The target is the bacterial Holliday junction ATP-dependent DNA helicase RuvB.

Target sequence: MDRKVLKLILESYGGGPVGIESLAASLNEEVDTIADTVEPYLLKAGYLKRTPRGRTATKLAFDHFNVKYTKEKQEELF

Starting antibody Fv, with heavy (HC) and light (LC) chains each numbered sequentially: VH: EVQLQQSGPELEKPGASVKISCMASGYTFTRYNMNWVKQSNGKSLEWIGNISPLFGTARYNQKFKDKATLTVDKSSSTAYMQLKSLTSEDSAVYYCARIGQGGDAPGGMDYWGQGTSVTVSS VL: DIVMTQSPATLSVTPGDRVSLSCRASQSIRKLLHWYQQKSHESPRLLIKYASSSGIPSRFSGSGSGSDFTLSINSVEPEDVGVYYCQNGNPLRSTFGSGTKLEIK

All structures here are predicted, and the binding outcomes are computed from them rather than measured.

## Mutant 1: HC 52 and LC 30

S to K at HC position 52 comes with R to M at LC position 30. The serine rests against target E11, while the arginine forms a salt bridge with target E21, touches A25 and hydrogen-bonds to the E29 backbone.

In this model, the pair appears to leave the antibody far worse at binding. No reliable binding arrangement emerges to inspect. Crowding near target E11 and losing the salt bridge are both plausible causes. The starting design remains the baseline.

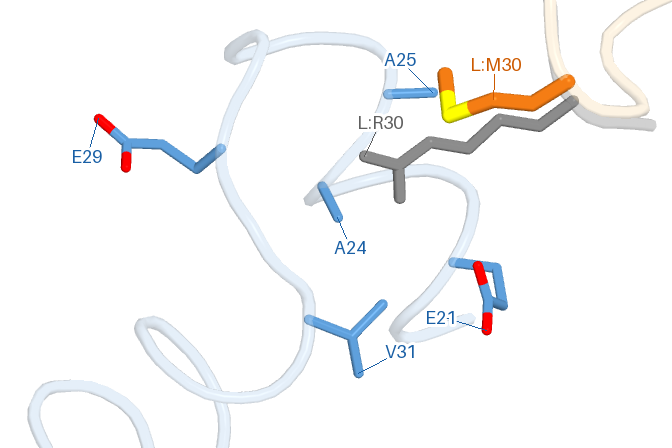
R to M at LC position 30, overlaid on the earlier pose, with the old side chain gray, the new one orange and target E21, A25 and E29 blue. Dashes in these pictures mark polar contacts in a single prediction; the text goes by what most predictions agree on, which may be fewer bonds.

## Mutant 2: HC 32

Y to H at HC position 32 replaces a ring that lies against target E72 and hydrogen-bonds to it.

Predicted affinity turns out higher, and this becomes the baseline. Histidine keeps the hydrogen bond without the packing, so a smaller polar ring may suffice. The contacts don't explain the gain, especially as LC R30 loses its salt bridge.

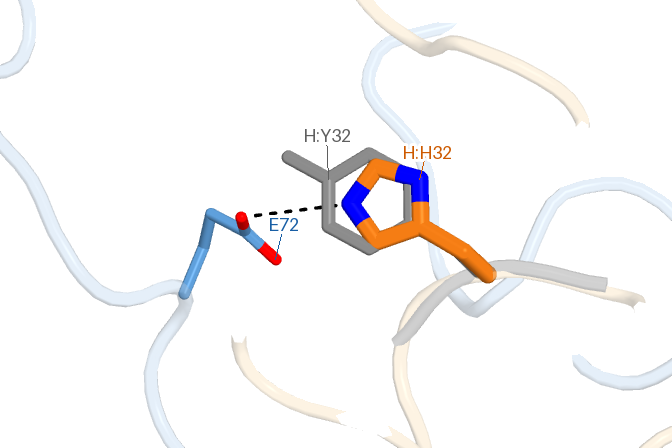
Y to H at HC position 32, beside target E72.

## Mutant 3: HC 106

Next is P to S at HC position 106, where proline contacts target Y13, V18 and S22.

Modelled affinity improves, and the serine is carried forward. It still touches target Y13 and V18 and adds a hydrogen bond to the P17 backbone. Nearby, HC D104 gains hydrogen bonds to target E21 and S22. Removing proline's constraint probably lets CDR-H3 settle against this stretch.

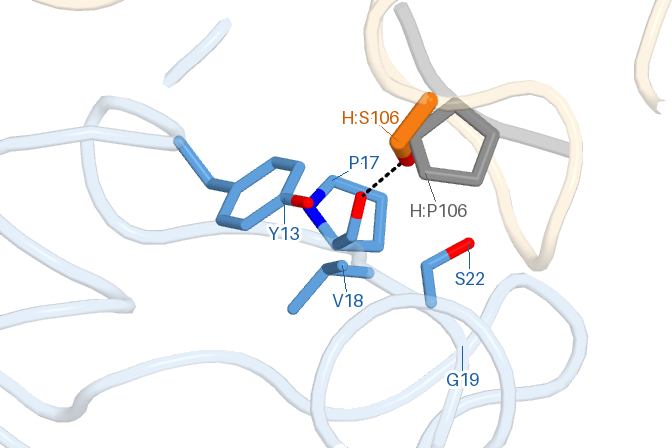
P to S at HC position 106, with target Y13, P17, V18 and S22.

## Mutant 4: LC 91

P to V at LC position 91 changes a residue sitting against target S12 and Y13.

Against the baseline, predicted binding is about equivalent, so proline stays. Valine keeps only the target Y13 contact, while HC I99 also picks up that ring. Small gains and losses seem to cancel.

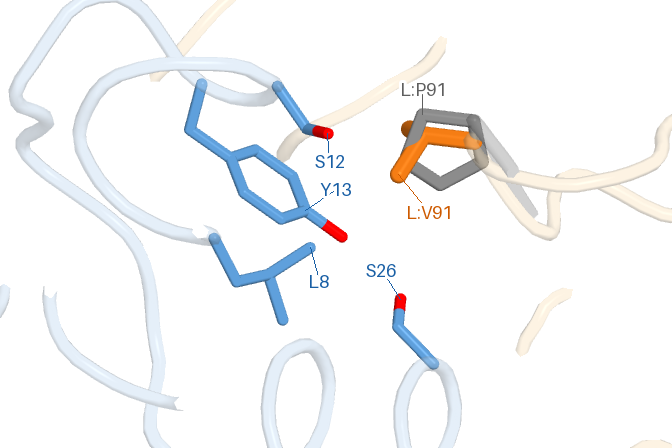
P to V at LC position 91, near target S12 and Y13.

## Mutant 5: HC 31

R to T at HC position 31 replaces a CDR-H1 arginine that hydrogen-bonds to the backbone of target G14, G16 and T70 and leans on F62 and E72.

The change seems to hurt predicted binding badly. Threonine contacts target T70 and E72 but makes none of those backbone bonds, and HC Q101 loses its hold on target G16 and P17. It is probably too short to reach the glycine loop.

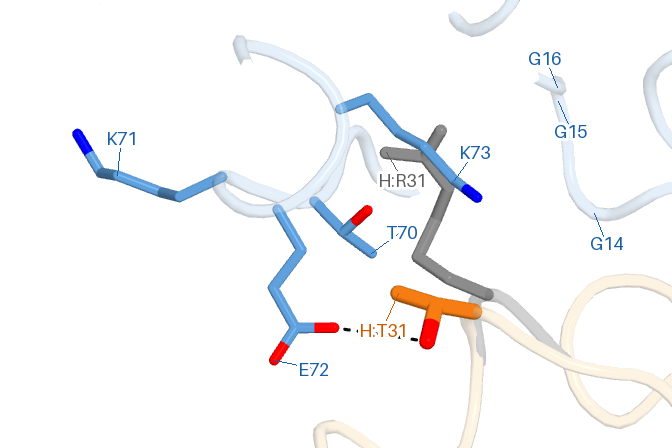
R to T at HC position 31, with target G14, G16, T70 and E72.

## Mutant 6: LC 50

Y to A at LC position 50 removes a CDR-L2 ring that only grazes target E21 and S22.

The modelled antibody appears no better or worse at binding, and the baseline stands. Alanine makes no consistent target contact, which suggests the ring contributes little to begin with.

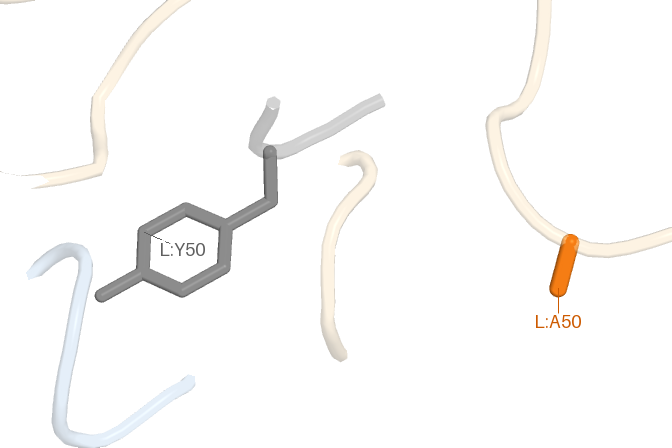
Y to A at LC position 50, with the old binder overlaid on the new pose and no target residue close enough to draw.

## Mutant 7: LC 92

L to I at LC position 92 moves the branch point of a side chain touching target L8.

Computed affinity turns out essentially unchanged, so leucine stays. Isoleucine reaches target L8 too, and this hydrophobic contact apparently accepts either shape.

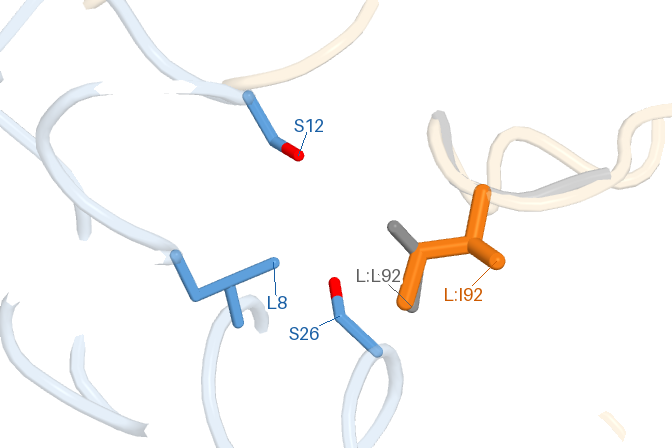
L to I at LC position 92, near target L8, S12 and S26.

## Mutant 8: HC 55

F to W at HC position 55 enlarges a CDR-H2 ring nestled among target L10, E11, F65 and V67.

Predicted affinity worsens sharply, and the substitution is dropped. The mutant cannot be placed on the target with confidence, so its contacts are unknown. A reasonable guess is that the indole is too big for this site.

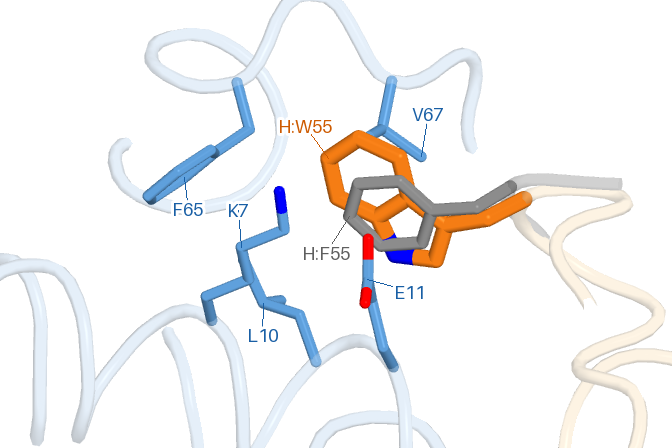
F to W at HC position 55, with target L10, E11, F65 and V67.

## Mutant 9: HC 55

F to I at HC position 55 swaps the same ring, with its contacts to target L10, E11, F65 and V67, for a branched aliphatic group.

Compared with the baseline, predicted binding is weaker. Isoleucine holds target L10 and E11 but misses F65 and V67, and a new salt bridge from HC R59 to target E11 does not make up the difference. Spanning the patch seems to take phenylalanine's length and flat shape.

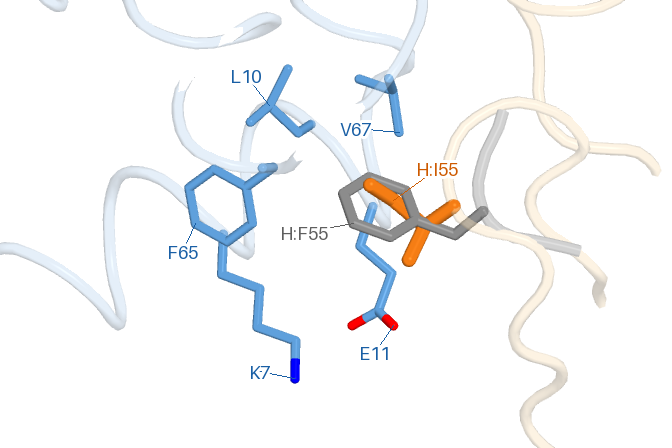
F to I at HC position 55, with target L10, E11, F65 and V67.

## Mutant 10: HC 31

R to K at HC position 31 keeps the positive charge where arginine bonds to the backbone of target G14, G16 and T70.

In the prediction, this hurts a great deal. Lysine merely brushes target G14, and neighbouring HC T30 and HC H32 lose their hydrogen bonds. Taken with the threonine result, this points to the guanidinium group, which can donate to several backbone carbonyls across a wider span than lysine's amine.

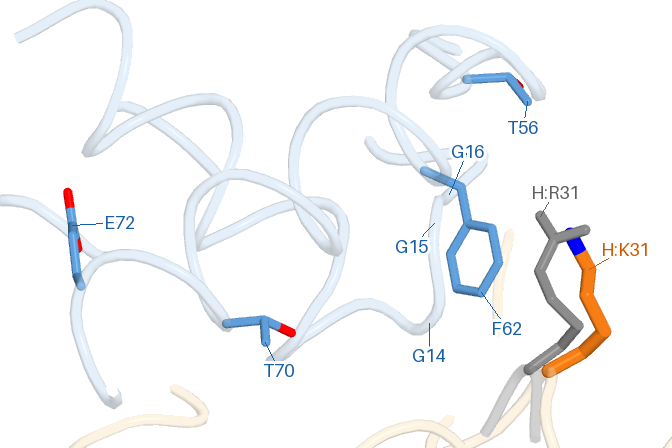
R to K at HC position 31, with target G14, G16, F62, T70 and E72.

## Mutant 11: HC 99 and LC 90

I to Q at HC position 99 is paired with N to D at LC position 90. The isoleucine hardly reaches target S12, and the asparagine rests on target S26.

In this model, the pair appears to make a better binder, and both substitutions join the baseline. HC Q99 hydrogen-bonds to the target S12 backbone, and LC D90 to target S26. LC R30 also regains its salt bridge with target E21. Turning loose contacts into hydrogen bonds likely helps, though neither substitution can be credited alone.

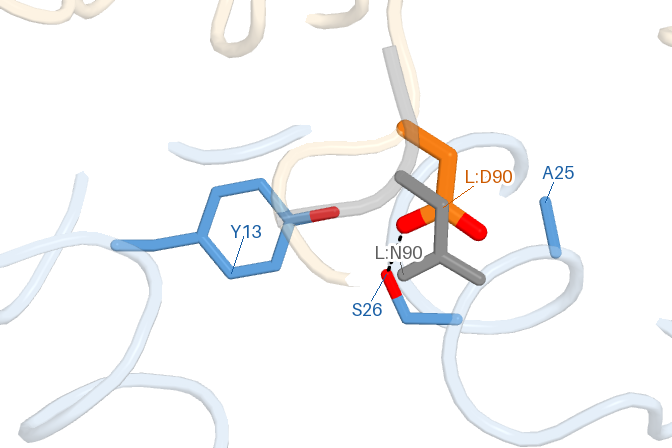
N to D at LC position 90, with target Y13, A25 and S26.

## Mutant 12: HC 54 and HC 102

L to M at HC position 54 accompanies G to Y at HC position 102. The leucine touches target F62 and V67, and the glycine shares a backbone hydrogen bond with target P17.

Predicted affinity turns out much lower, so neither is kept. Methionine adds target L10 and G14 to the existing contacts, and tyrosine lies against target Y13 and V18. However, the P17 bond disappears and HC D104 loses contacts with target G19 and E21. The tyrosine may distort CDR-H3, but its effect can't be separated from methionine's.

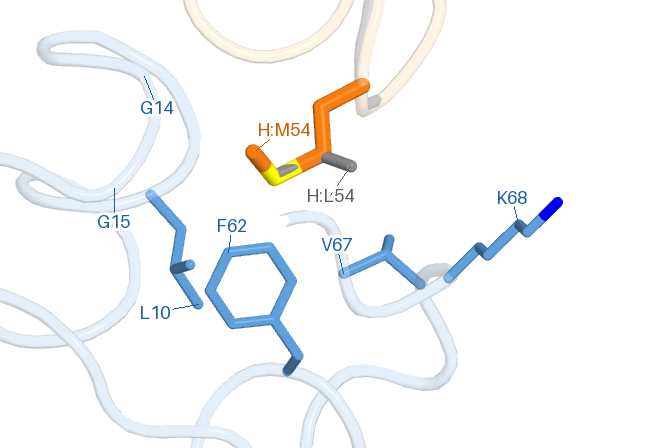
L to M at HC position 54, with target L10, G14, F62 and V67.

## Mutant 13: HC 54 and HC 55

Here L to N at HC position 54 joins F to L at HC position 55. Together, the old residues cover target L10, E11, F62, F65 and V67.

Computed affinity worsens, leaving the baseline in place. Asparagine touches target V67 and bonds to the K68 backbone, while leucine retains target E11 and V67. Neither reaches target L10, F62 or F65, so reduced hydrophobic coverage is the likely cost.

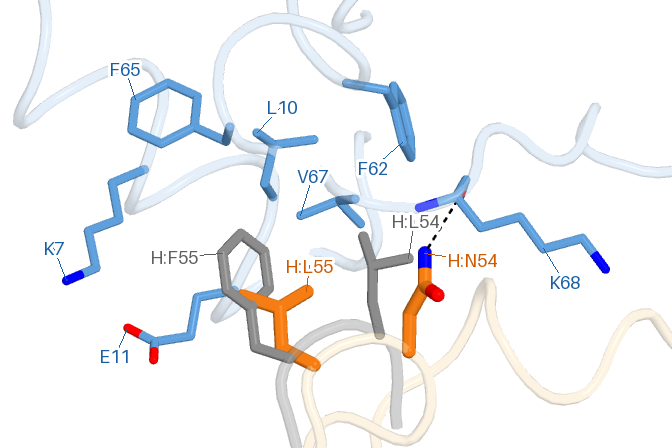
L to N at HC position 54 and F to L at HC position 55, with target L10, F62, F65, V67 and K68.

## Mutant 14: HC 28

T to S at HC position 28 trims a methyl group from a residue skimming target T70 through K73.

Modelled binding is about equivalent to the baseline, and threonine stays. Serine bonds to the target K71 backbone and touches E72. At the interface edge, such a bond may simply replace one with water.

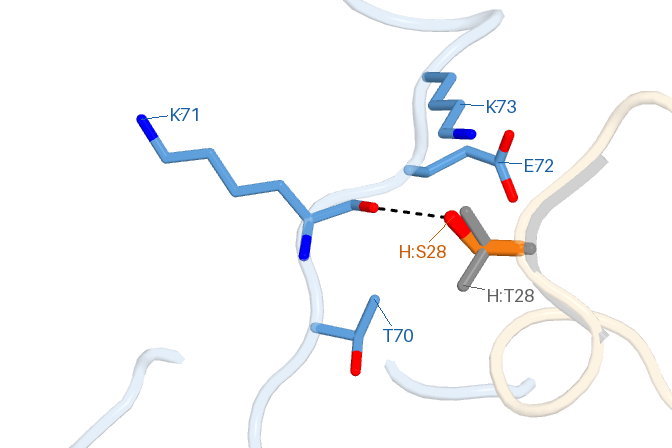
T to S at HC position 28, beside target T70, K71, E72 and K73.

## Mutant 15: LC 92

L to Y at LC position 92 puts an aromatic ring where leucine now contacts both target L8 and S26.

The change seems to hurt predicted binding and is not kept. Tyrosine touches the same residues, but LC D90 loses its hydrogen bond to target S26. Since isoleucine is tolerated here, the extra bulk may be disturbing that neighbour.

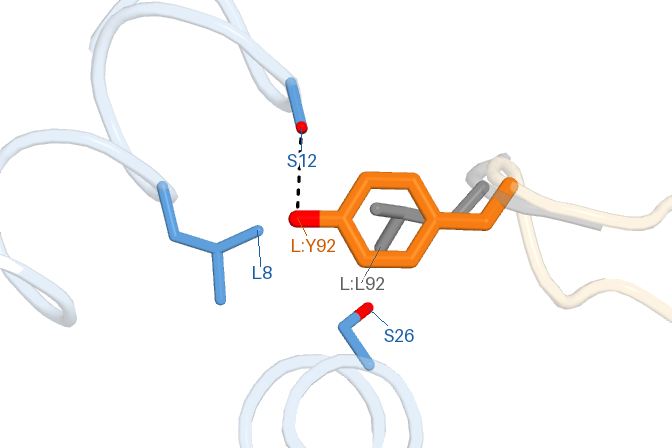
L to Y at LC position 92, near target L8, S12 and S26.

## Mutant 16: HC 54 and HC 102

L to A at HC position 54 shortens the side chain against target F62 and V67, while G to S at HC position 102 alters the backbone partner of target P17.

In this model, the antibody appears worse at binding, and both are dropped. Alanine only grazes target V67, and serine loses the P17 bond. Lost packing, reduced loop flexibility or both could be responsible.

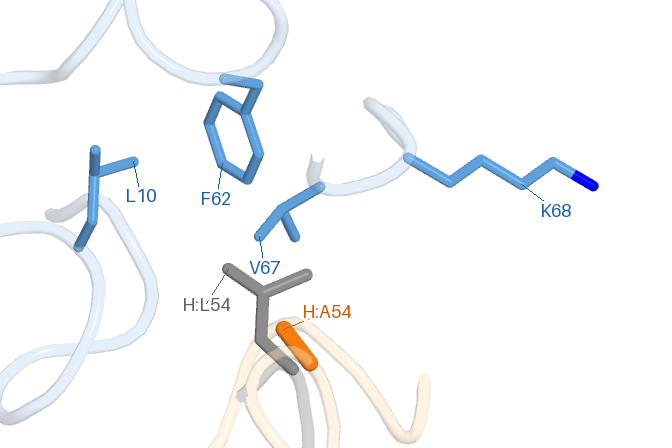
L to A at HC position 54, with target L10, F62, V67 and K68.

## Mutant 17: LC 90

D to W at LC position 90 replaces the aspartate that hydrogen-bonds to target S26.

Predicted affinity turns out lower, so aspartate stays. Tryptophan rests on target A25 instead, and LC R30 loses contact with target A24. The new packing seems a poor trade for a compact polar interaction.

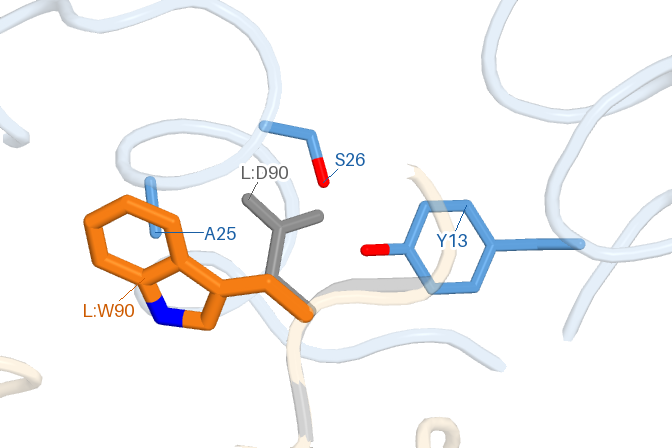
D to W at LC position 90, with target Y13, A25 and S26.

## The resulting design

Mutant 11 is the best overall and is predicted to bind far better than the start, with a confidently modelled interface. It carries Y to H at HC position 32, I to Q at HC position 99, P to S at HC position 106 and N to D at LC position 90.

Final sequence: VH: EVQLQQSGPELEKPGASVKISCMASGYTFTRHNMNWVKQSNGKSLEWIGNISPLFGTARYNQKFKDKATLTVDKSSSTAYMQLKSLTSEDSAVYYCARQGQGGDASGGMDYWGQGTSVTVSS VL: DIVMTQSPATLSVTPGDRVSLSCRASQSIRKLLHWYQQKSHESPRLLIKYASSSGIPSRFSGSGSGSDFTLSINSVEPEDVGVYYCQNGDPLRSTFGSGTKLEIK

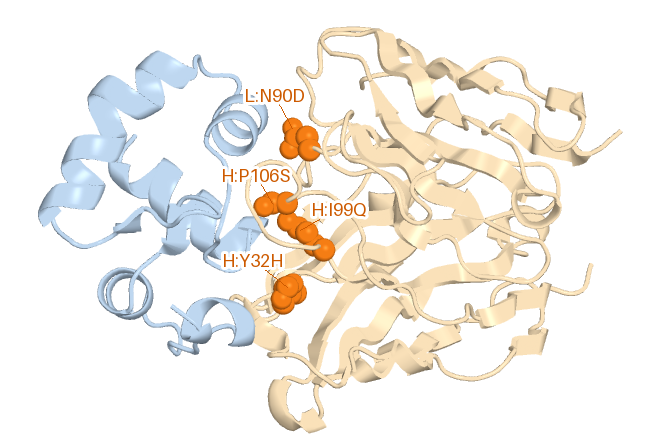
The final complex, with the target pale blue, the binder pale orange and side chains that differ from the start as orange spheres.

## What RuvB wants from a binder

The predictions favor two anchors: arginine at HC 31, bonding to the backbone of target G14, G16 and T70, and phenylalanine at HC 55, spanning target L10, F65 and V67. Leucine at HC 54 and glycine at HC 102 also look worth keeping, although that evidence comes only from paired substitutions.

Around these, the models prefer modestly sized hydrogen-bonding residues: HC H32 for target E72, HC S106 for the target P17 backbone, and HC Q99 together with LC D90 for target S12 and S26. LC 92 suits leucine or isoleucine against target L8. HC 28, LC 50 and LC 91 tolerate the substitutions tried.

The predictions argue against treating lysine as a stand-in for HC R31, changing the size of HC F55, or putting large aromatics at LC 90 and LC 92. They also disfavor added packing that comes at the expense of CDR-H3's hydrogen bonds to the target backbone.